# A minibinder against a Porphyromonas Se/S carrier-like protein

The surface this binder covers is made of a helix, the strands beside it and their neighboring loops, where hydrophobic side chains lie among polar and charged groups. It belongs to a putative Se/S carrier protein-like domain-containing protein from Porphyromonas.

Target sequence: MYSDSALILFSSTRLFIRALTLCESARLSVRALSVPDAITSGCGMCLGLTQDAIDPACQLLQEGGIAGRLFSTHPYKLIKQWN

Starting binder, 70 residues: SQADELIEFLRQLVERAEEGSDESAERAVAIAGQIIGQLLRKMGLSPRQRREAESLSRRLRRLARRLAAQ

The two are predicted to dock like this:
């Protein structure tokens, strides 16, 4: 189990790809992870985030028009989502 | 399928990086490296998908060595 503080999930593989590409271009510390079995999603991949990256990543994706769902870890709970 | 979409994205990314500048190759290695490891370890791949992903992994490693030889 990774030590990431949060996950961002996407409804499609294309949204995940756009999100990873955007975050990497902005040099944010994100990781590509498989979605935990405990969470239902439309895409099998998600972004893993350290605490410091949560707010910058969410802001970047919102400004970029990339819909996502932010989850906490331990326990897995939906925190917020944006369109 | 999700695996097919990821493999197609990786293929296009690797191909462009092999033809492009060292800067484009560096970005491609960073993006592709994160995905391909998870794909090979965590997603149920058919034998064909696994062979294709492993081929892309070898190409990606070659790109990384090119960048390190700078």
């Amino acid at each position: 189990m990774y030590s990431d503080s949060a996950l961002i999930l996407f409804s499609s593989t294309r949204l995940f790809i756009r999100a990873l590409t955007l975050c990497e271009s902005a040099r944010l510390s994100v990781r590509a992870l498989s979605v935990p079995d405990a969470i239902t999603s439309g895409c099998g991949m998600c972004l893993g985030l350290t605490q410091d990256a949560i707010d910058p990543a969410c802001q970047l994706l919102q400004e970029g028009g990339i819909a996502g769902r932010l989850f906490s870890t331990h326990p897995y709970k939906l925190i917020k989502q944006w369109n | 399928s999700q695996a097919d979409e990821l493999i197609e994205f990786l293929r296009q990314l690797v191909e462009r990086a092999e033809e492009g500048s060292d800067e484009s190759a560096e970005r491609a290695v960073a993006i592709a490296g994160q995905i391909i490891g998870q794909l090979l370890r965590k997603m149920g791949l058919s034998p064909r998908q696994r062979r294709e992903a492993e081929s892309l992994s070898r190409r990606l490693r070659r790109l990384a060595r090119r960048l390190a030889a700078q």

All structures and binding effects here are computed, not measured. Each step mutates the parent sequence, meaning the best binder so far, and only improvements are carried forward.

## Helix 2 and its neighbors

Step 1. The binder bearing Gln2Phe + Gln34Tyr is predicted to engage the target far less tightly than the parent sequence. In the parent, Gln2 rests against target Cys43, and Gln34 hydrogen-bonds to the backbone of target Ala32. The variant has no reliable pose, so contacts cannot explain the loss.

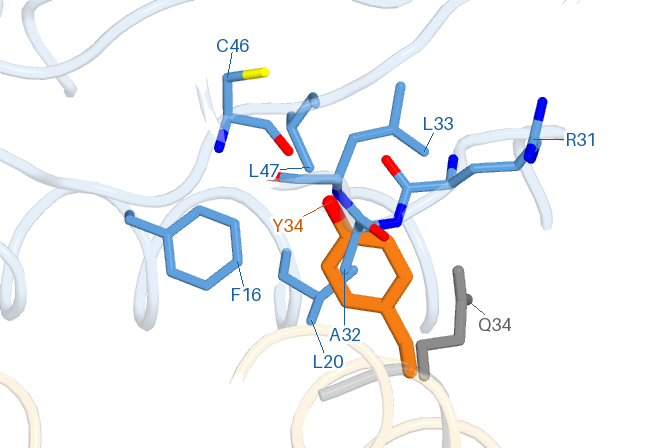
Gln34Tyr laid onto the parent's pose near target Leu20, Arg31 and Ala32, with the old side chain gray, the new one orange and target residues blue. Only one of the repeated predictions is pictured each time, with dashes for its possible hydrogen bonds; the text follows the consensus of the predictions, so the two can differ.

Step 2. The computed effect of Gln34Tyr + Gln38Leu is detrimental. Gln38 hydrogen-bonds to target Tyr2 and lies against target Leu33 and Met45. Again the variant cannot be placed with confidence. Bulky Tyr34, common to both steps, is a suspect, but neither isolates it.

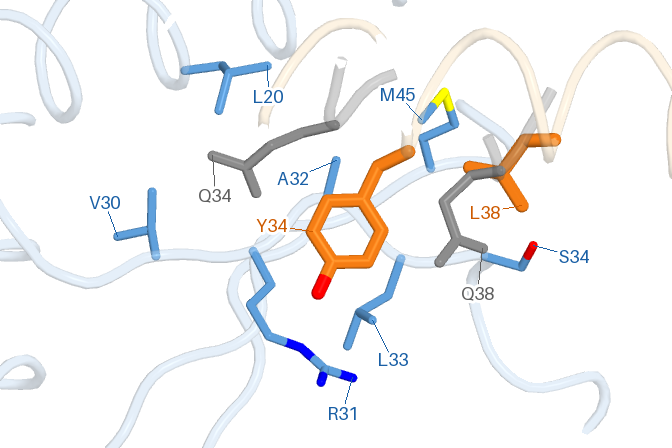
Gln34Tyr + Gln38Leu near target Ala32, Leu33 and Met45.

Step 3. With Gln49Arg, predicted affinity roughly matches the parent's. Neither side chain at this helix 3 position keeps contact with the target.

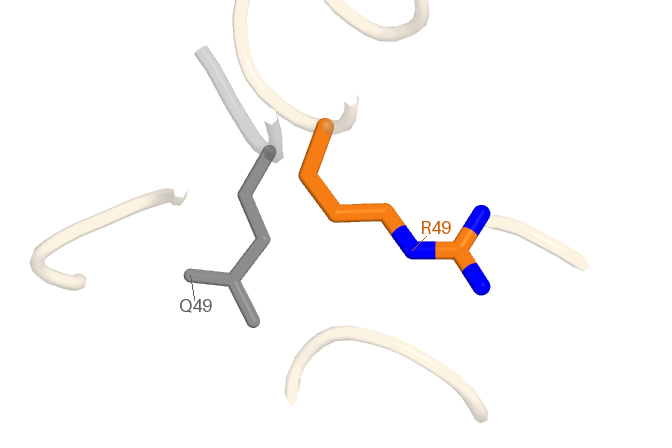
Gln49Arg, with no target residue close enough to draw.

Step 4. The binder bearing Gln34Leu + Gln38Met is modelled to hold about as tightly as the parent. Leu34 trades the backbone hydrogen bond for packing against target Leu20 and Glu24, while Met38 keeps only target Met45. New packing may offset the lost hydrogen bonds.

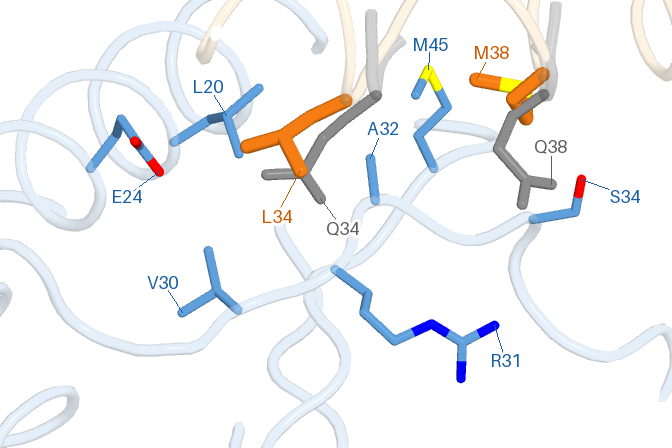
Gln34Leu + Gln38Met near target Leu20, Glu24 and Met45.

Step 5. The predicted effect of Ala30Arg + Gln38Phe is favorable, and both mutations enter the parent sequence. Arg30, like the alanine, only grazes target Glu24. Phe38 gives up target Tyr2 and Leu33 and settles against target Ser34, Gly44 and Met45. Binder Ile35 also reaches that methionine, and binder Glu23 forms a salt bridge with target Arg27. Hydrophobic cover for the methionine plausibly helps, though neither mutation can take sole credit.

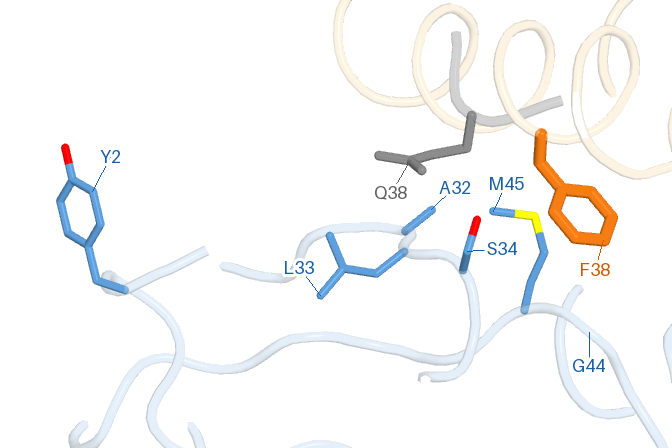
Gln38Phe near target Tyr2, Ser34, Gly44 and Met45.

Step 6. With Lys42Ser, computed affinity is about level with the parent's. Lys42 merely brushes target Ser34 and serine makes no lasting contact, so little is lost.

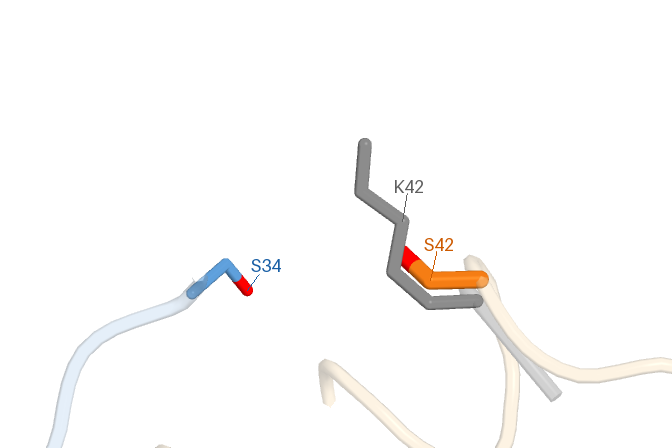
Lys42Ser near target Ser34.

## The target helix and the patch around target Met45

Step 7. The binder bearing Glu5Lys + Leu6Asn is expected to engage far less tightly than the parent. Glu5 touches target Thr13, while Leu6 nestles against target Thr13, Phe16 and Ile17. No dependable pose emerges for the variant. Asparagine probably suits this largely nonpolar patch poorly, and lysine may repel nearby target Arg14.

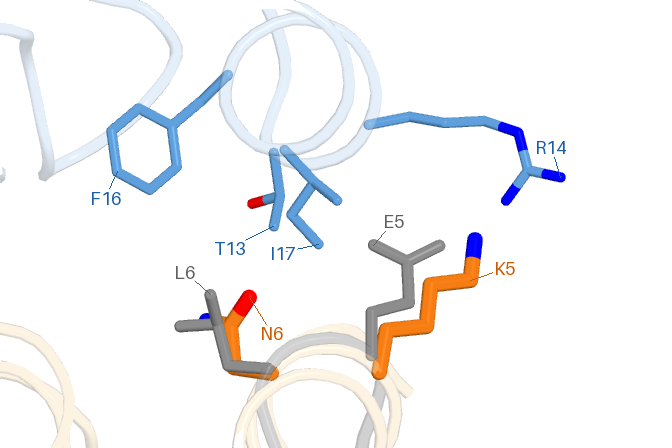
Glu5Lys + Leu6Asn laid onto the parent's pose beside target Thr13, Arg14, Phe16 and Ile17.

Step 8. The modelled effect of Phe38Val is roughly neutral, so Phe38 stays. Valine keeps target Ser34 and Met45 and exchanges target Gly44 for Leu33. Binder Leu6 and Ile35 gain target Met45 and Leu20, respectively. However, target Arg27 loses its salt bridge and now has the like-charged binder Arg30 nearby. These shifts may cancel, and an aromatic ring appears unnecessary.

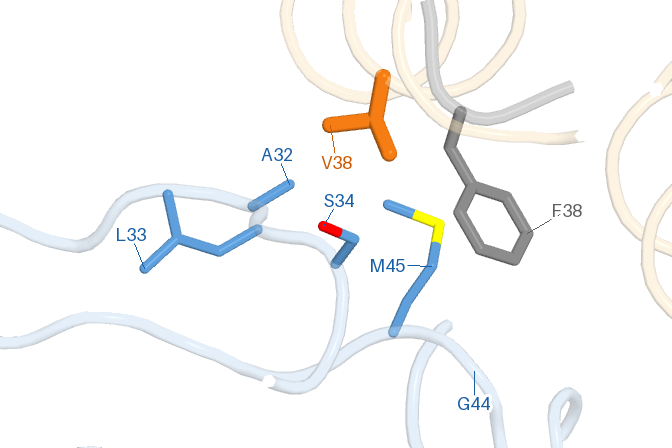
Phe38Val near target Leu33, Ser34, Gly44 and Met45.

Step 9. With Glu5Tyr, predicted affinity falls far below the parent's. The side chain leaves target Thr13 to lie against target Arg14 and Ile17. Packing alone does not explain the drop, but removing a negative charge near the arginine might.

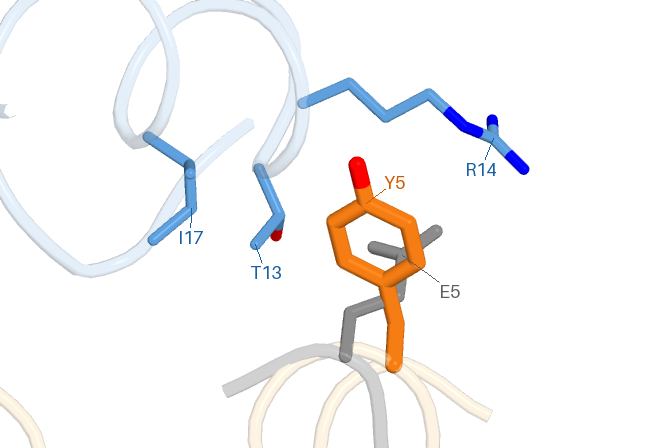
Glu5Tyr near target Thr13, Arg14 and Ile17.

## Helix 2 and the strand at target Ala32

Step 10. The binder bearing Glu26Arg is predicted to engage more tightly than the parent, and replaces it. Neither residue touches the target consistently, so the contacts leave this gain unexplained.

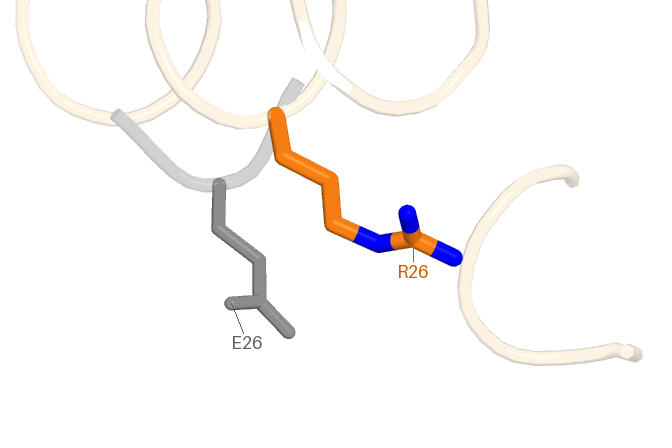
Glu26Arg, with no target residue near enough to show.

Step 11. The computed effect of Gln34Val is strongly detrimental. Gln34 presses against target Ala32 and hydrogen-bonds to its backbone, whereas valine only skims target Ala32, Leu33 and Met45. Binder Phe38 also loses target Ser34. Leucine gives up the same bond in step 4 without a net cost, so the likely problem is that valine is too short to find replacement packing. Its branching near the backbone also suits a helix poorly.

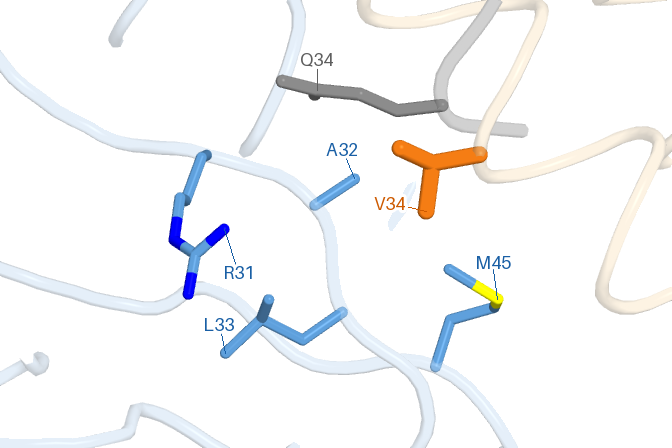
Gln34Val near target Ala32, Leu33 and Met45.

Step 12. With Ile31Asn, predicted affinity rises far above the parent's, and the mutation is kept. Isoleucine leans on target Leu20 and Glu24. Asparagine sits against target Leu20 and Ala32 and hydrogen-bonds to both target Glu24 and the Ala32 backbone. An amide can donate and accept hydrogen bonds, so it probably satisfies polar groups that isoleucine cannot.

The neighbors adjust too. Binder Lys42 gains a salt bridge with target Asp37, binder Gln34 loses its bond to the target backbone, and binder Leu6 and Ile35 release target Ile17 and Met45, respectively.

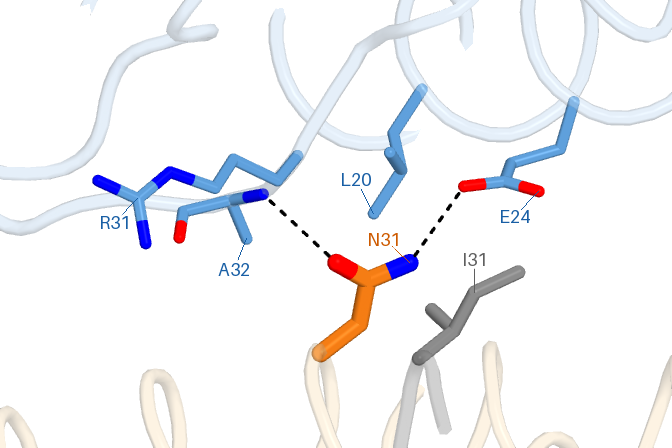
Ile31Asn near target Leu20, Glu24 and Ala32.

## Around target Thr13 and across the binder's helices

Step 13. The binder bearing Gln2Phe + Glu5Gln is modelled to hold far less tightly than the parent. Gln2 lightly touches target Thr13 and Gly42, and Phe2 packs against that threonine. Glu5 by now contacts target Thr13 and forms a salt bridge with target Arg14, while Gln5 only grazes target Arg14 and Ile17. Binder Leu6 and Ile35 recover the contacts lost in step 12. The missing charge is a plausible cause, consistent with steps 7 and 9, though Phe2 may contribute.

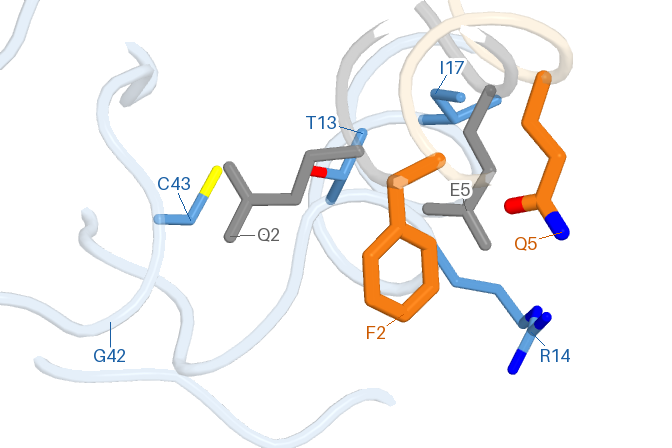
Gln2Phe + Glu5Gln near target Thr13, Arg14, Ile17 and Gly42.

Step 14. The predicted effect of Leu63Pro is favorable, and it joins the parent sequence. This helix 3 position has no stable target contact before or after. Elsewhere, binder Gln2 gains a hydrogen bond to the backbone of target Thr13, and binder Asn31 loses touch with target Leu20. Proline usually disrupts helices, so an indirect shift is possible, but the cause is unclear.

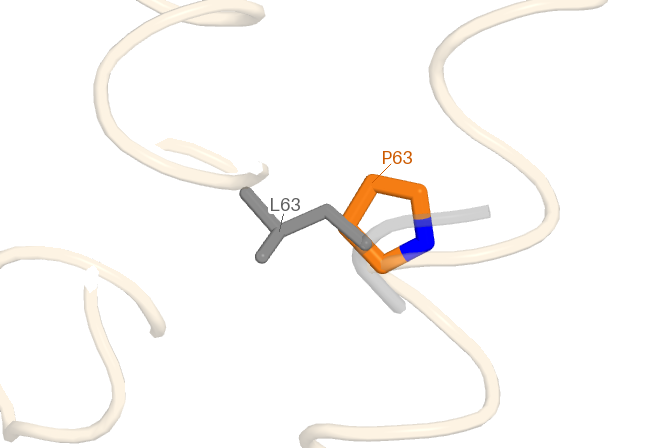
Leu63Pro, with no target residue within drawing range.

Step 15. With Gln2Asn + Asn31Met, computed affinity decreases relative to the parent. The shorter Asn2 still touches and hydrogen-bonds to target Thr13 but loses the bond to its backbone. Met31 lies against target Leu20 and Glu24, as isoleucine does in the starting binder, forfeiting the hydrogen bonds of Asn31. Binder Lys42 also loses its salt bridge.

In exchange, binder Glu5 gains packing against target Thr13, and target Glu24 gains a salt bridge from binder Arg16 and contact with binder Arg27. The lost polar bonds seem to matter more, though the mutations cannot be separated.

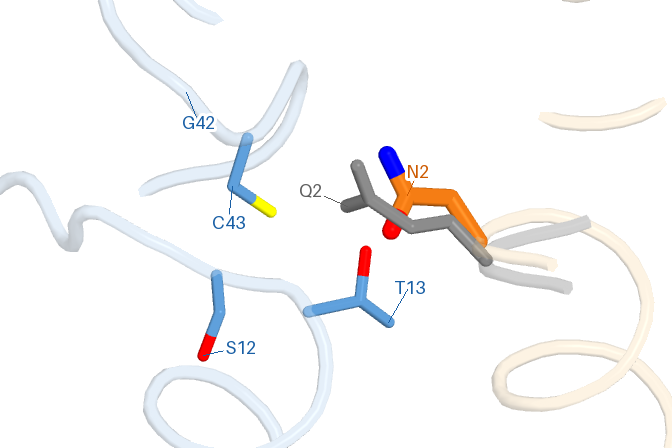
Gln2Asn near target Ser12, Thr13, Gly42 and Cys43.

Step 16. The binder bearing Gln34Glu is expected to engage about as tightly as the parent, which is retained. Both side chains rest on target Ala32. With Asn31 supplying the backbone bond, shape may matter more than charge at binder position 34.

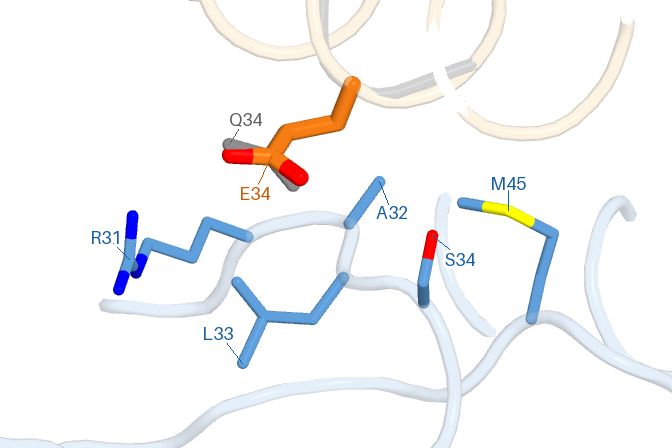
Gln34Glu near target Arg31, Ala32 and Leu33.

## The whole interface

The best design comes from step 14 and carries Glu26Arg + Ala30Arg + Ile31Asn + Gln38Phe + Leu63Pro. Its interface is confidently modelled, and its predicted binding is far better than the starting binder's.

Final sequence: SQADELIEFLRQLVERAEEGSDESARRAVRNAGQIIGFLLRKMGLSPRQRREAESLSRRLRRPARRLAAQ

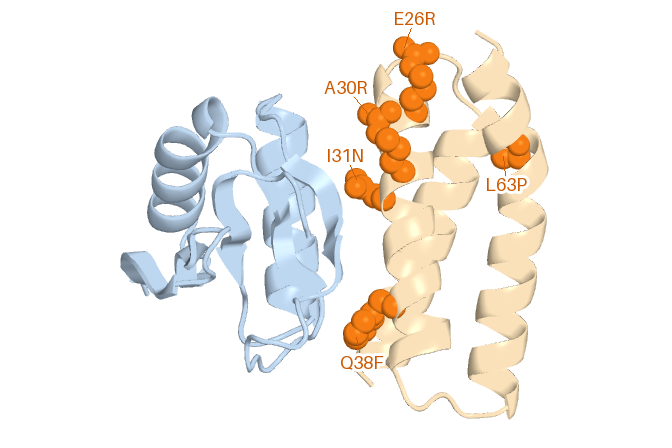
The final complex, with the target pale blue, the binder pale orange and side chains that differ from the start as orange spheres.

On binder helix 1, the predictions favor Gln2 bonding to target Thr13, an acidic residue at position 5 facing target Arg14, and hydrophobic Leu6 and Phe9 covering target Phe16, Ile17 and Leu20.

On binder helix 2, they most clearly favor Asn31, a small amide linking target Glu24 and the Ala32 backbone. Position 34 accepts glutamine or glutamate, and position 38 accepts phenylalanine or valine against target Met45. Binder Arg27 and Lys42 form salt bridges with target Glu24 and Asp37, respectively, although the lysine is dispensable before its bridge forms. Binder Arg26 and Pro63 are favored without steady target contact and offer no general rule.

The predictions argue against removing the negative charge at binder position 5, placing valine at 34 or returning to a hydrophobic residue at 31. Phenylalanine at 2, asparagine at 6 and tyrosine at 34 also look risky, though that evidence comes only from paired mutations.